Client: The target is a cupin type-2 domain-containing protein from Streptomyces.

Target sequence: MGGQQATVRTAGARKPSAPAGRKIVIPPGGCTGWHYHRVRLDAVVLAGTLTRVLHDGTIAVHRAGTAFVEPAGIRHLHLGHNLGSEPVVLHVTPALPPGTPFSIPAPAPHGVTPAVCREHAGEPVPPG

Starting nanobody, numbered sequentially: EVQVVESGGGLVQPGGSLRLSCAASGFASSSLVLAIGWYRQAPGNQHERVAIIIKNNTAMYPDSVKGRFTISRDNAKNTGYLQMNSLKSEDTAVYYCATLILSPGEPAKNYWGQGTQVTVSS

The predicted pose of the binder on its target:
Amino acid sequence: MGGQQATVRTAGARKPSAPAGRKIVIPPGGCTGWHYHRVRLDAVVLAGTLTRVLHDGTIAVHRAGTAFVEPAGIRHLHLGHNLGSEPVVLHVTPALPPGTPFSIPAPAPHGVTPAVCREHAGEPVPPG
Amino acid sequence: EVQVVESGGGLVQPGGSLRLSCAASGFASSSLVLAIGWYRQAPGNQHERVAIIIKNNTAMYPDSVKGRFTISRDNAKNTGYLQMNSLKSEDTAVYYCATLILSPGEPAKNYWGQGTQVTVSS
Repeated sequence: MGGQQATVRTAGARKPSAPAGRKIVIPPGGCTGWHYHRVRLDAVVLAGTLTRVLHDGTIAVHRAGTAFVEPAGIRHLHLGHNLGSEPVVLHVTPALPPGTPFSIPAPAPHGVTPAVCREHAGEPVPPG
Repeated sequence: EVQVVESGGGLVQPGGSLRLSCAASGFASSSLVLAIGWYRQAPGNQHERVAIIIKNNTAMYPDSVKGRFTISRDNAKNTGYLQMNSLKSEDTAVYYCATLILSPGEPAKNYWGQGTQVTVSS
């Protein structure tokens, strides 16, 4: 299976009163590649089941309706996989300005084979 | 219901090789085996994960076994394999397979086998 680009869903309300979020779509078989974020991100799984591999080798599985935190910084490398048959849809806050890199790619951690998955970085959701 | 069965343990001389197998069964065809991992425990120690492979074949190893152990999986058979080469006396332990299984409507859960003894002794 080849890698796929994130399918970005439209961001919600036109009058947010809190930091705006973004939706990230990971198609079946897709993954994020190894990466980190410059800021802490809070995520809610809206659909599908996300399997994450953390910097210390922990495997975390997040079903729809659950939430998780991605700490900031290169010490918190991680990889997200959609190992299921349904799209994974995440709502992640805070949003970043359009064109700003959401994720900063990094090599796999020591002791990890290169990912054998189709890398798929989330992209900003266009207005409306 | 869900069963995880290890095989392939035994007695081997230092520098030798063994191949462990881990077969998972007893779950619905709609379930997914997200990951297969091998853990070991010697008397008086905590479990140490020595290899894990996820469904997309990403594998992870600690420094203690890197370069000597290779994990693989056959997704069609829901079976994992651990090739252990250049074995040392320090590798002597009970080796356990754990499978992380996601079933519809349920949280993902680890299922453990009973363990297989690996003894490296001259």

Consultant: All structures and outcomes here are computed predictions, not measurements.

Client: The first trial is E106K, in the binder's CDR3. What happens?

Consultant: Predicted binding is essentially unchanged. Glutamate and lysine both only graze target R63, which may be why reversing the charge matters so little. The starting design remains the incumbent, the best so far and the basis for the next mutation.

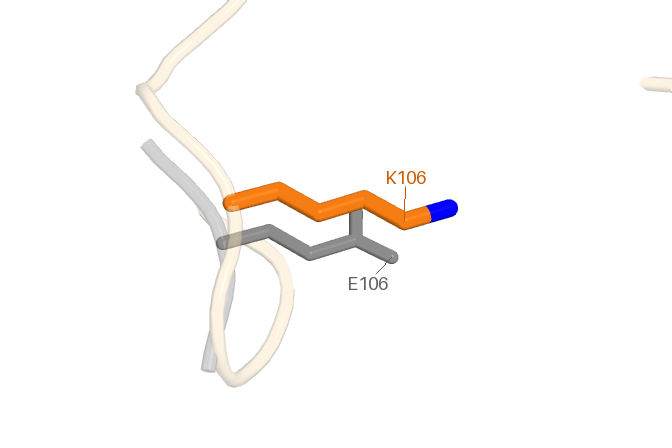
E106K, with the old side chain gray and the new one orange; target residues, blue in close-ups, are too distant to be drawn here. The close-ups each come from a single predicted structure, whose polar contacts are dashed; a bond that most other predictions lack is treated as absent in the text.

Client: What about T58D, in CDR2?

Consultant: Predicted binding is far weaker. Threonine lightly brushes target V112, T113, A115 and V116, while the aspartate variant has no reliable bound structure. A charge is probably costly beside this largely nonpolar loop.

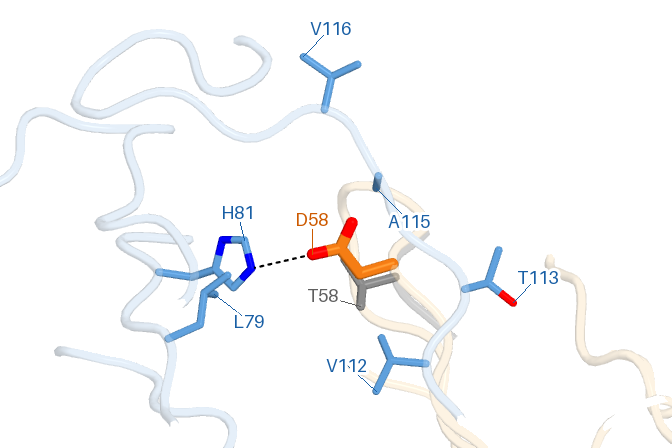
T58D, with target L79, H81, V112, T113, A115 and V116.

Client: And N56S, in the same loop?

Consultant: That variant is predicted to bind more tightly and becomes the incumbent. Asparagine rests against target L83, whereas serine hydrogen-bonds to target H81. Binder R49 also gains a hydrogen bond to the backbone of target D56. These bonds may help, though simply removing asparagine could matter too.

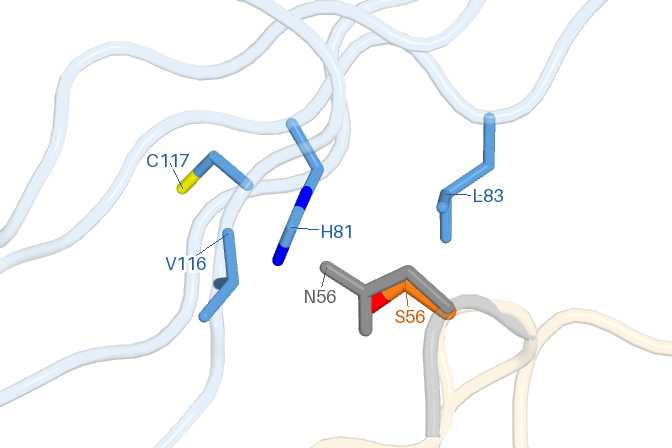
N56S, with target H81, L83, V116 and C117.

Client: How does L100F, in CDR3, fare?

Consultant: It is predicted to diminish binding sharply. Leucine lies against target I59, and phenylalanine reaches both I59 and V61 of the target. The contacts alone don't explain the loss.

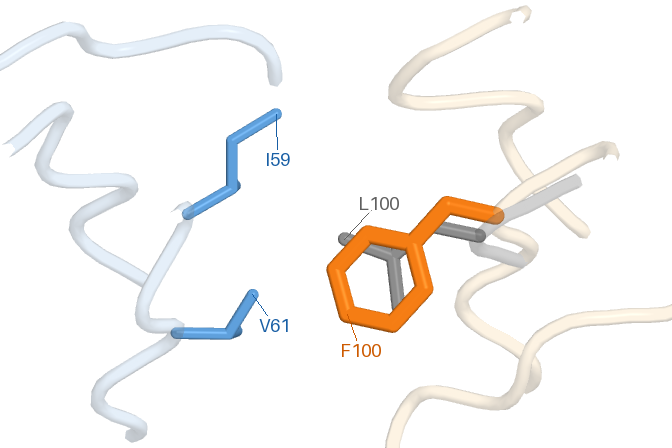
L100F, with target I59 and V61.

Client: What does K55L do in CDR2?

Consultant: Predicted binding is greatly reduced. Lysine leans on target L83, and with leucine the binder cannot be placed with confidence. Leucine might seem a natural partner for L83, but lysine's reach, flexibility or charge may be needed here.

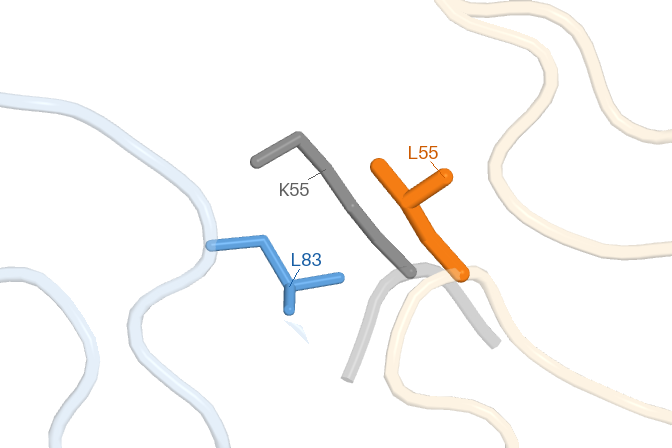
K55L, with target L83.

Client: And S56Q, next door?

Consultant: This variant is predicted to bind far more weakly. Serine bonds to target H81, while glutamine yields no trustworthy complex. Since asparagine also trails serine, an amide may be poorly suited to this spot.

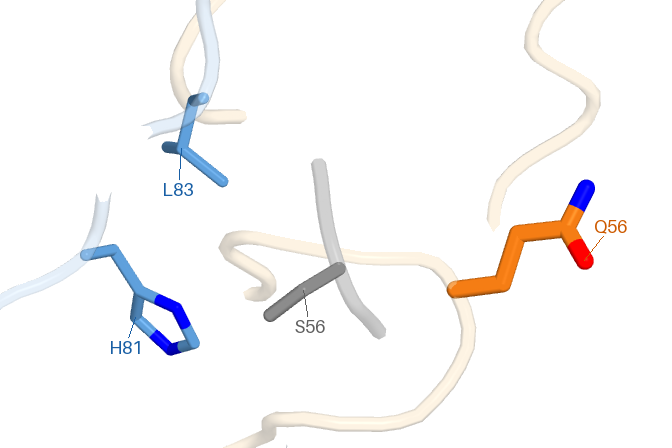
S56Q laid onto the earlier design's pose, with target H81 and L83.

Client: What comes of A108F, in CDR3?

Consultant: Predicted binding is much weaker. Alanine's methyl group sits against target V61, and the phenylalanine variant finds no dependable binding position. There is probably too little room for a ring.

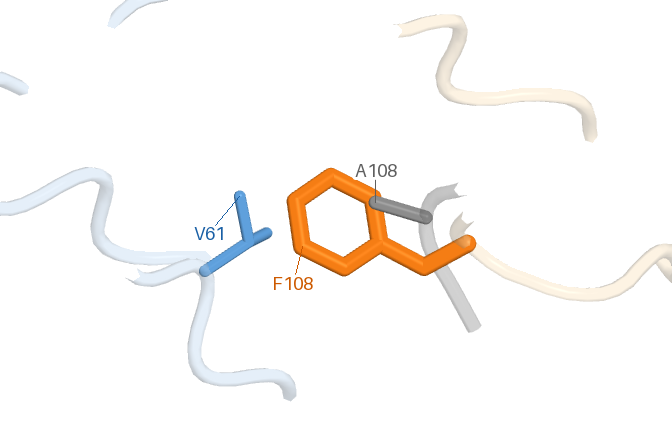
A108F laid onto the earlier design's pose, with target V61.

Client: How about T58L, in CDR2?

Consultant: It is predicted to boost binding, and joins N56S in the incumbent. Threonine rests on target A115, while leucine engages target V112 as well. A longer, wholly nonpolar side chain seems a better match for that hydrophobic patch.

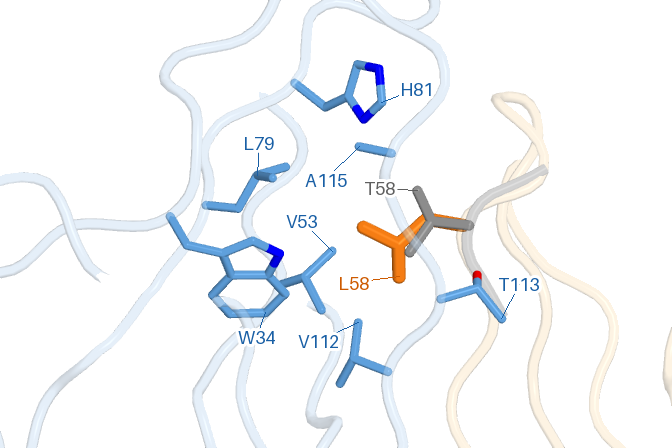
T58L, with target W34, V53, L79, H81, V112, T113 and A115.

Client: And L58N at that position?

Consultant: Predicted binding is sharply reduced. Leucine's packing against target V112 and A115 gives way to an uncertain complex. Asparagine is similar in size but polar, which suggests that the site rewards hydrophobicity and not just volume.

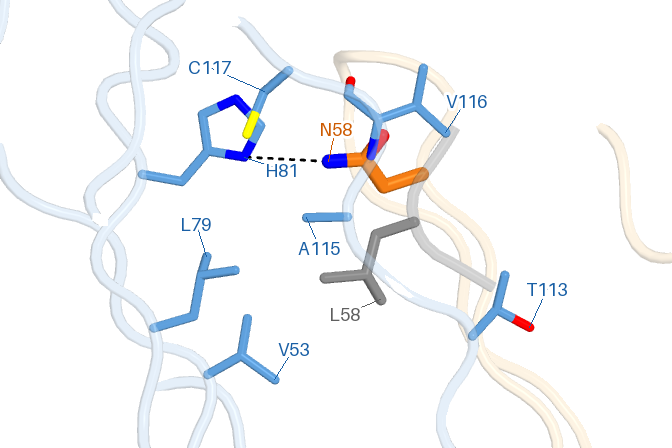
L58N, with target V53, L79, H81, T113, A115, V116 and C117.

Client: What happens with I54L, also in CDR2?

Consultant: Predicted binding is improved, so the incumbent now carries I54L/N56S/T58L. Isoleucine contacts target H81, whereas leucine settles against target I59 and L83. Binder M60 also reaches target I59 as binder L100 loses it, and binder R49 gives up its bond to target D56 and its packing against target G57. Moving the side chain's branch point apparently improves the nonpolar fit enough to outweigh those losses.

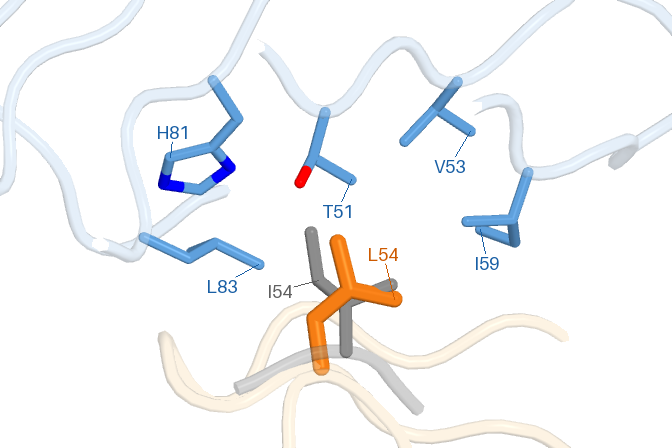
I54L, with target T51, V53, I59, H81 and L83.

Client: What about P107Q, in CDR3?

Consultant: Predicted binding is about the same, and the incumbent stays. Either residue merely skims target R63. Binder L58 picks up target L79, without evident benefit.

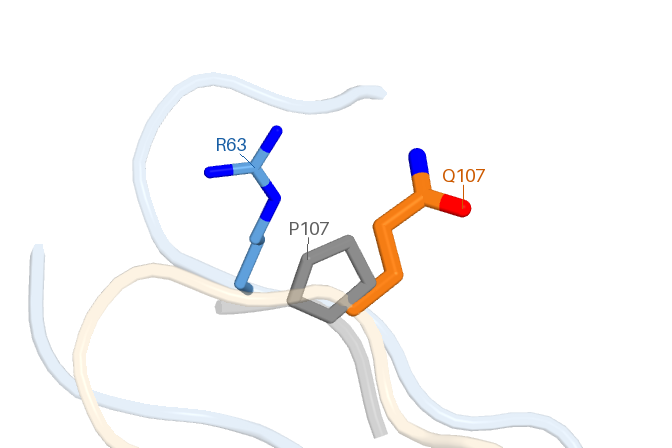
P107Q, with target R63.

Client: How does S56F fare in CDR2?

Consultant: It is predicted to bind about as tightly, so serine stays. The ring trades the hydrogen bond to target H81 for packing against target G29, H81 and L83. Binder K55 gains a bond to the backbone of target L83 and binder L58 meets target L79, while binder K66 loses its bond to target H110. These changes may cancel, and bulk alone seems not to explain glutamine's result.

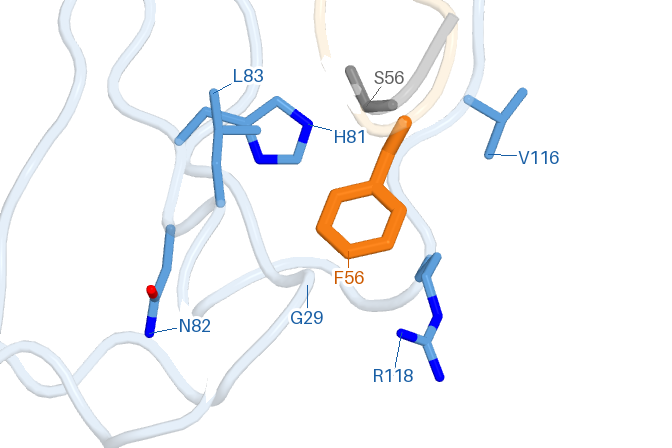
S56F, with target G29, H81, N82, L83, V116 and R118.

Client: And L54T?

Consultant: That variant is predicted to bind much more weakly. Leucine presses against target I59 and L83, but threonine only grazes them, along with target V53 and H81. Binder M60 loses target V53 and I59, and binder K66 no longer packs against target H110. Binder R49 and L100 recover their earlier contacts, yet that seemingly cannot make up for a smaller, more polar residue in this hydrophobic cluster.

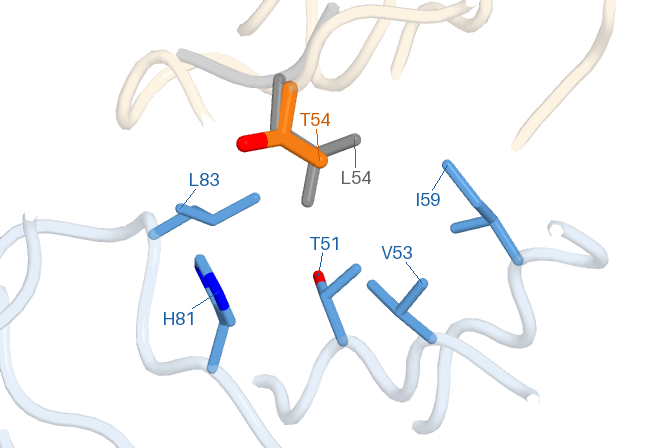
L54T, with target T51, V53, I59, H81 and L83.

Client: What does S56G do?

Consultant: Predicted binding is roughly unchanged, and the incumbent holds. Glycine makes only faint contact with target H81 and L83. Serine's hydrogen bond to H81 therefore looks dispensable, and the gain from N56S may owe more to removing asparagine.

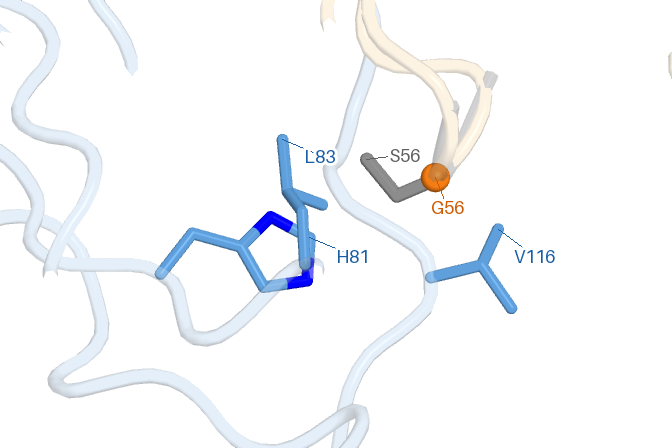
S56G, with target H81, L83 and V116.

Client: How about S31A, in CDR1?

Consultant: It leaves predicted binding much as it is and is not kept. Neither serine nor alanine touches the target consistently, so the hydroxyl probably contributes little.

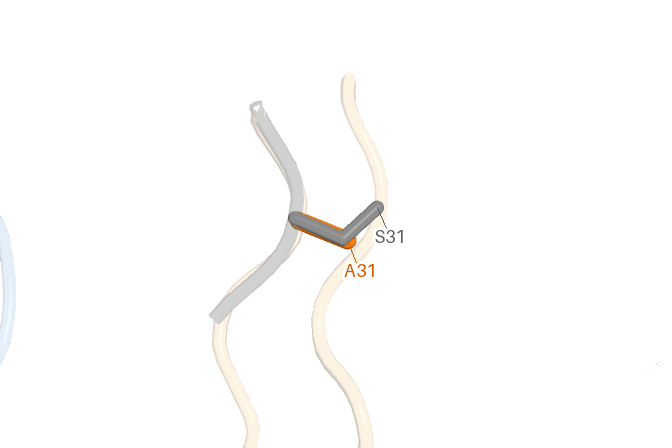
S31A, with no target residue near enough to be drawn.

Client: What comes of A59K, in CDR2?

Consultant: Predicted binding is effectively unchanged, so alanine stays. Both residues hydrogen-bond to target T113 through their backbone, and lysine adds some packing against it. The main chain appears to do the work here.

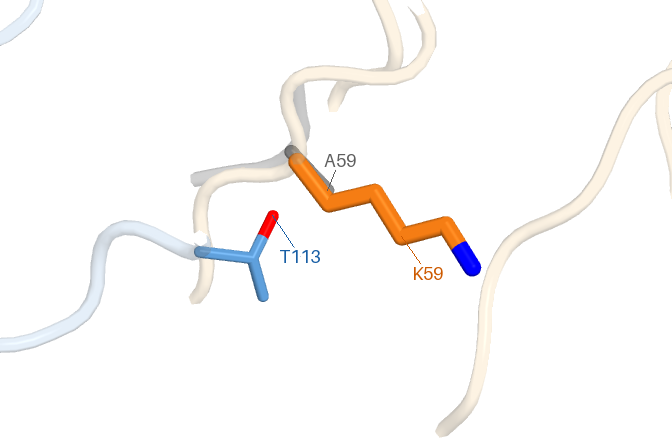
A59K, with target T113.

Client: And L58F?

Consultant: It is predicted to diminish binding greatly. Leucine contacts target V112 and A115, while phenylalanine leaves A115 and spreads across target W34, V53, L79, H81 and V112. Binder L54 gains target H81, but binder S56 loses its bond to that histidine and binder M60 loses target I59. The ring may be wedging its neighbours out of place despite touching more of the target.

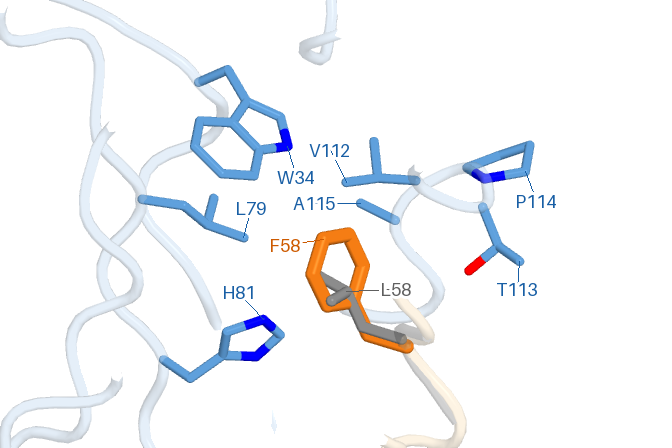
L58F, with target W34, L79, H81, V112, T113, P114 and A115.

Client: Which design ranks highest overall?

Consultant: The I54L/N56S/T58L variant, which is predicted to bind far more tightly than the start and has a confidently modelled interface.

Its sequence: EVQVVESGGGLVQPGGSLRLSCAASGFASSSLVLAIGWYRQAPGNQHERVAIILKSNLAMYPDSVKGRFTISRDNAKNTGYLQMNSLKSEDTAVYYCATLILSPGEPAKNYWGQGTQVTVSS

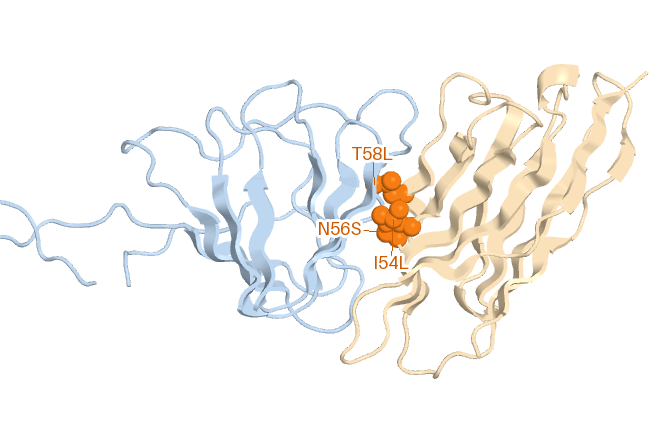
The whole final complex, with the target pale blue, the binder pale orange and the I54L/N56S/T58L side chains as orange spheres.

Client: So what does this target want from a binder?

Consultant: The predictions favor a snug hydrophobic fit centred on CDR2. That means leucine at binder position 54, against target I59 and L83, and leucine at 58, against target V112 and A115. Binder L34, I52 and M60 extend this nonpolar surface, though no trial varies them.

Hydrogen bonds in the model tie the backbone of binder A59 and Y61 to target T113 and G111. From the binder's framework, D63 and K66 bond to target H110, and R49 to the backbone of target G57.

On the binder, the predictions also favor keeping lysine at 55, leucine at 100 and alanine at 108. Position 56 accepts serine, glycine or phenylalanine, and the mutations tried at 31, 59, 106 and 107 make little difference. They argue against threonine at 54, leucine at 55, amides at 56, aspartate or asparagine at 58, and phenylalanine at 58, 100 or 108. At these packed positions, predicted binding seems to depend more on how well a side chain fits than on how much it touches.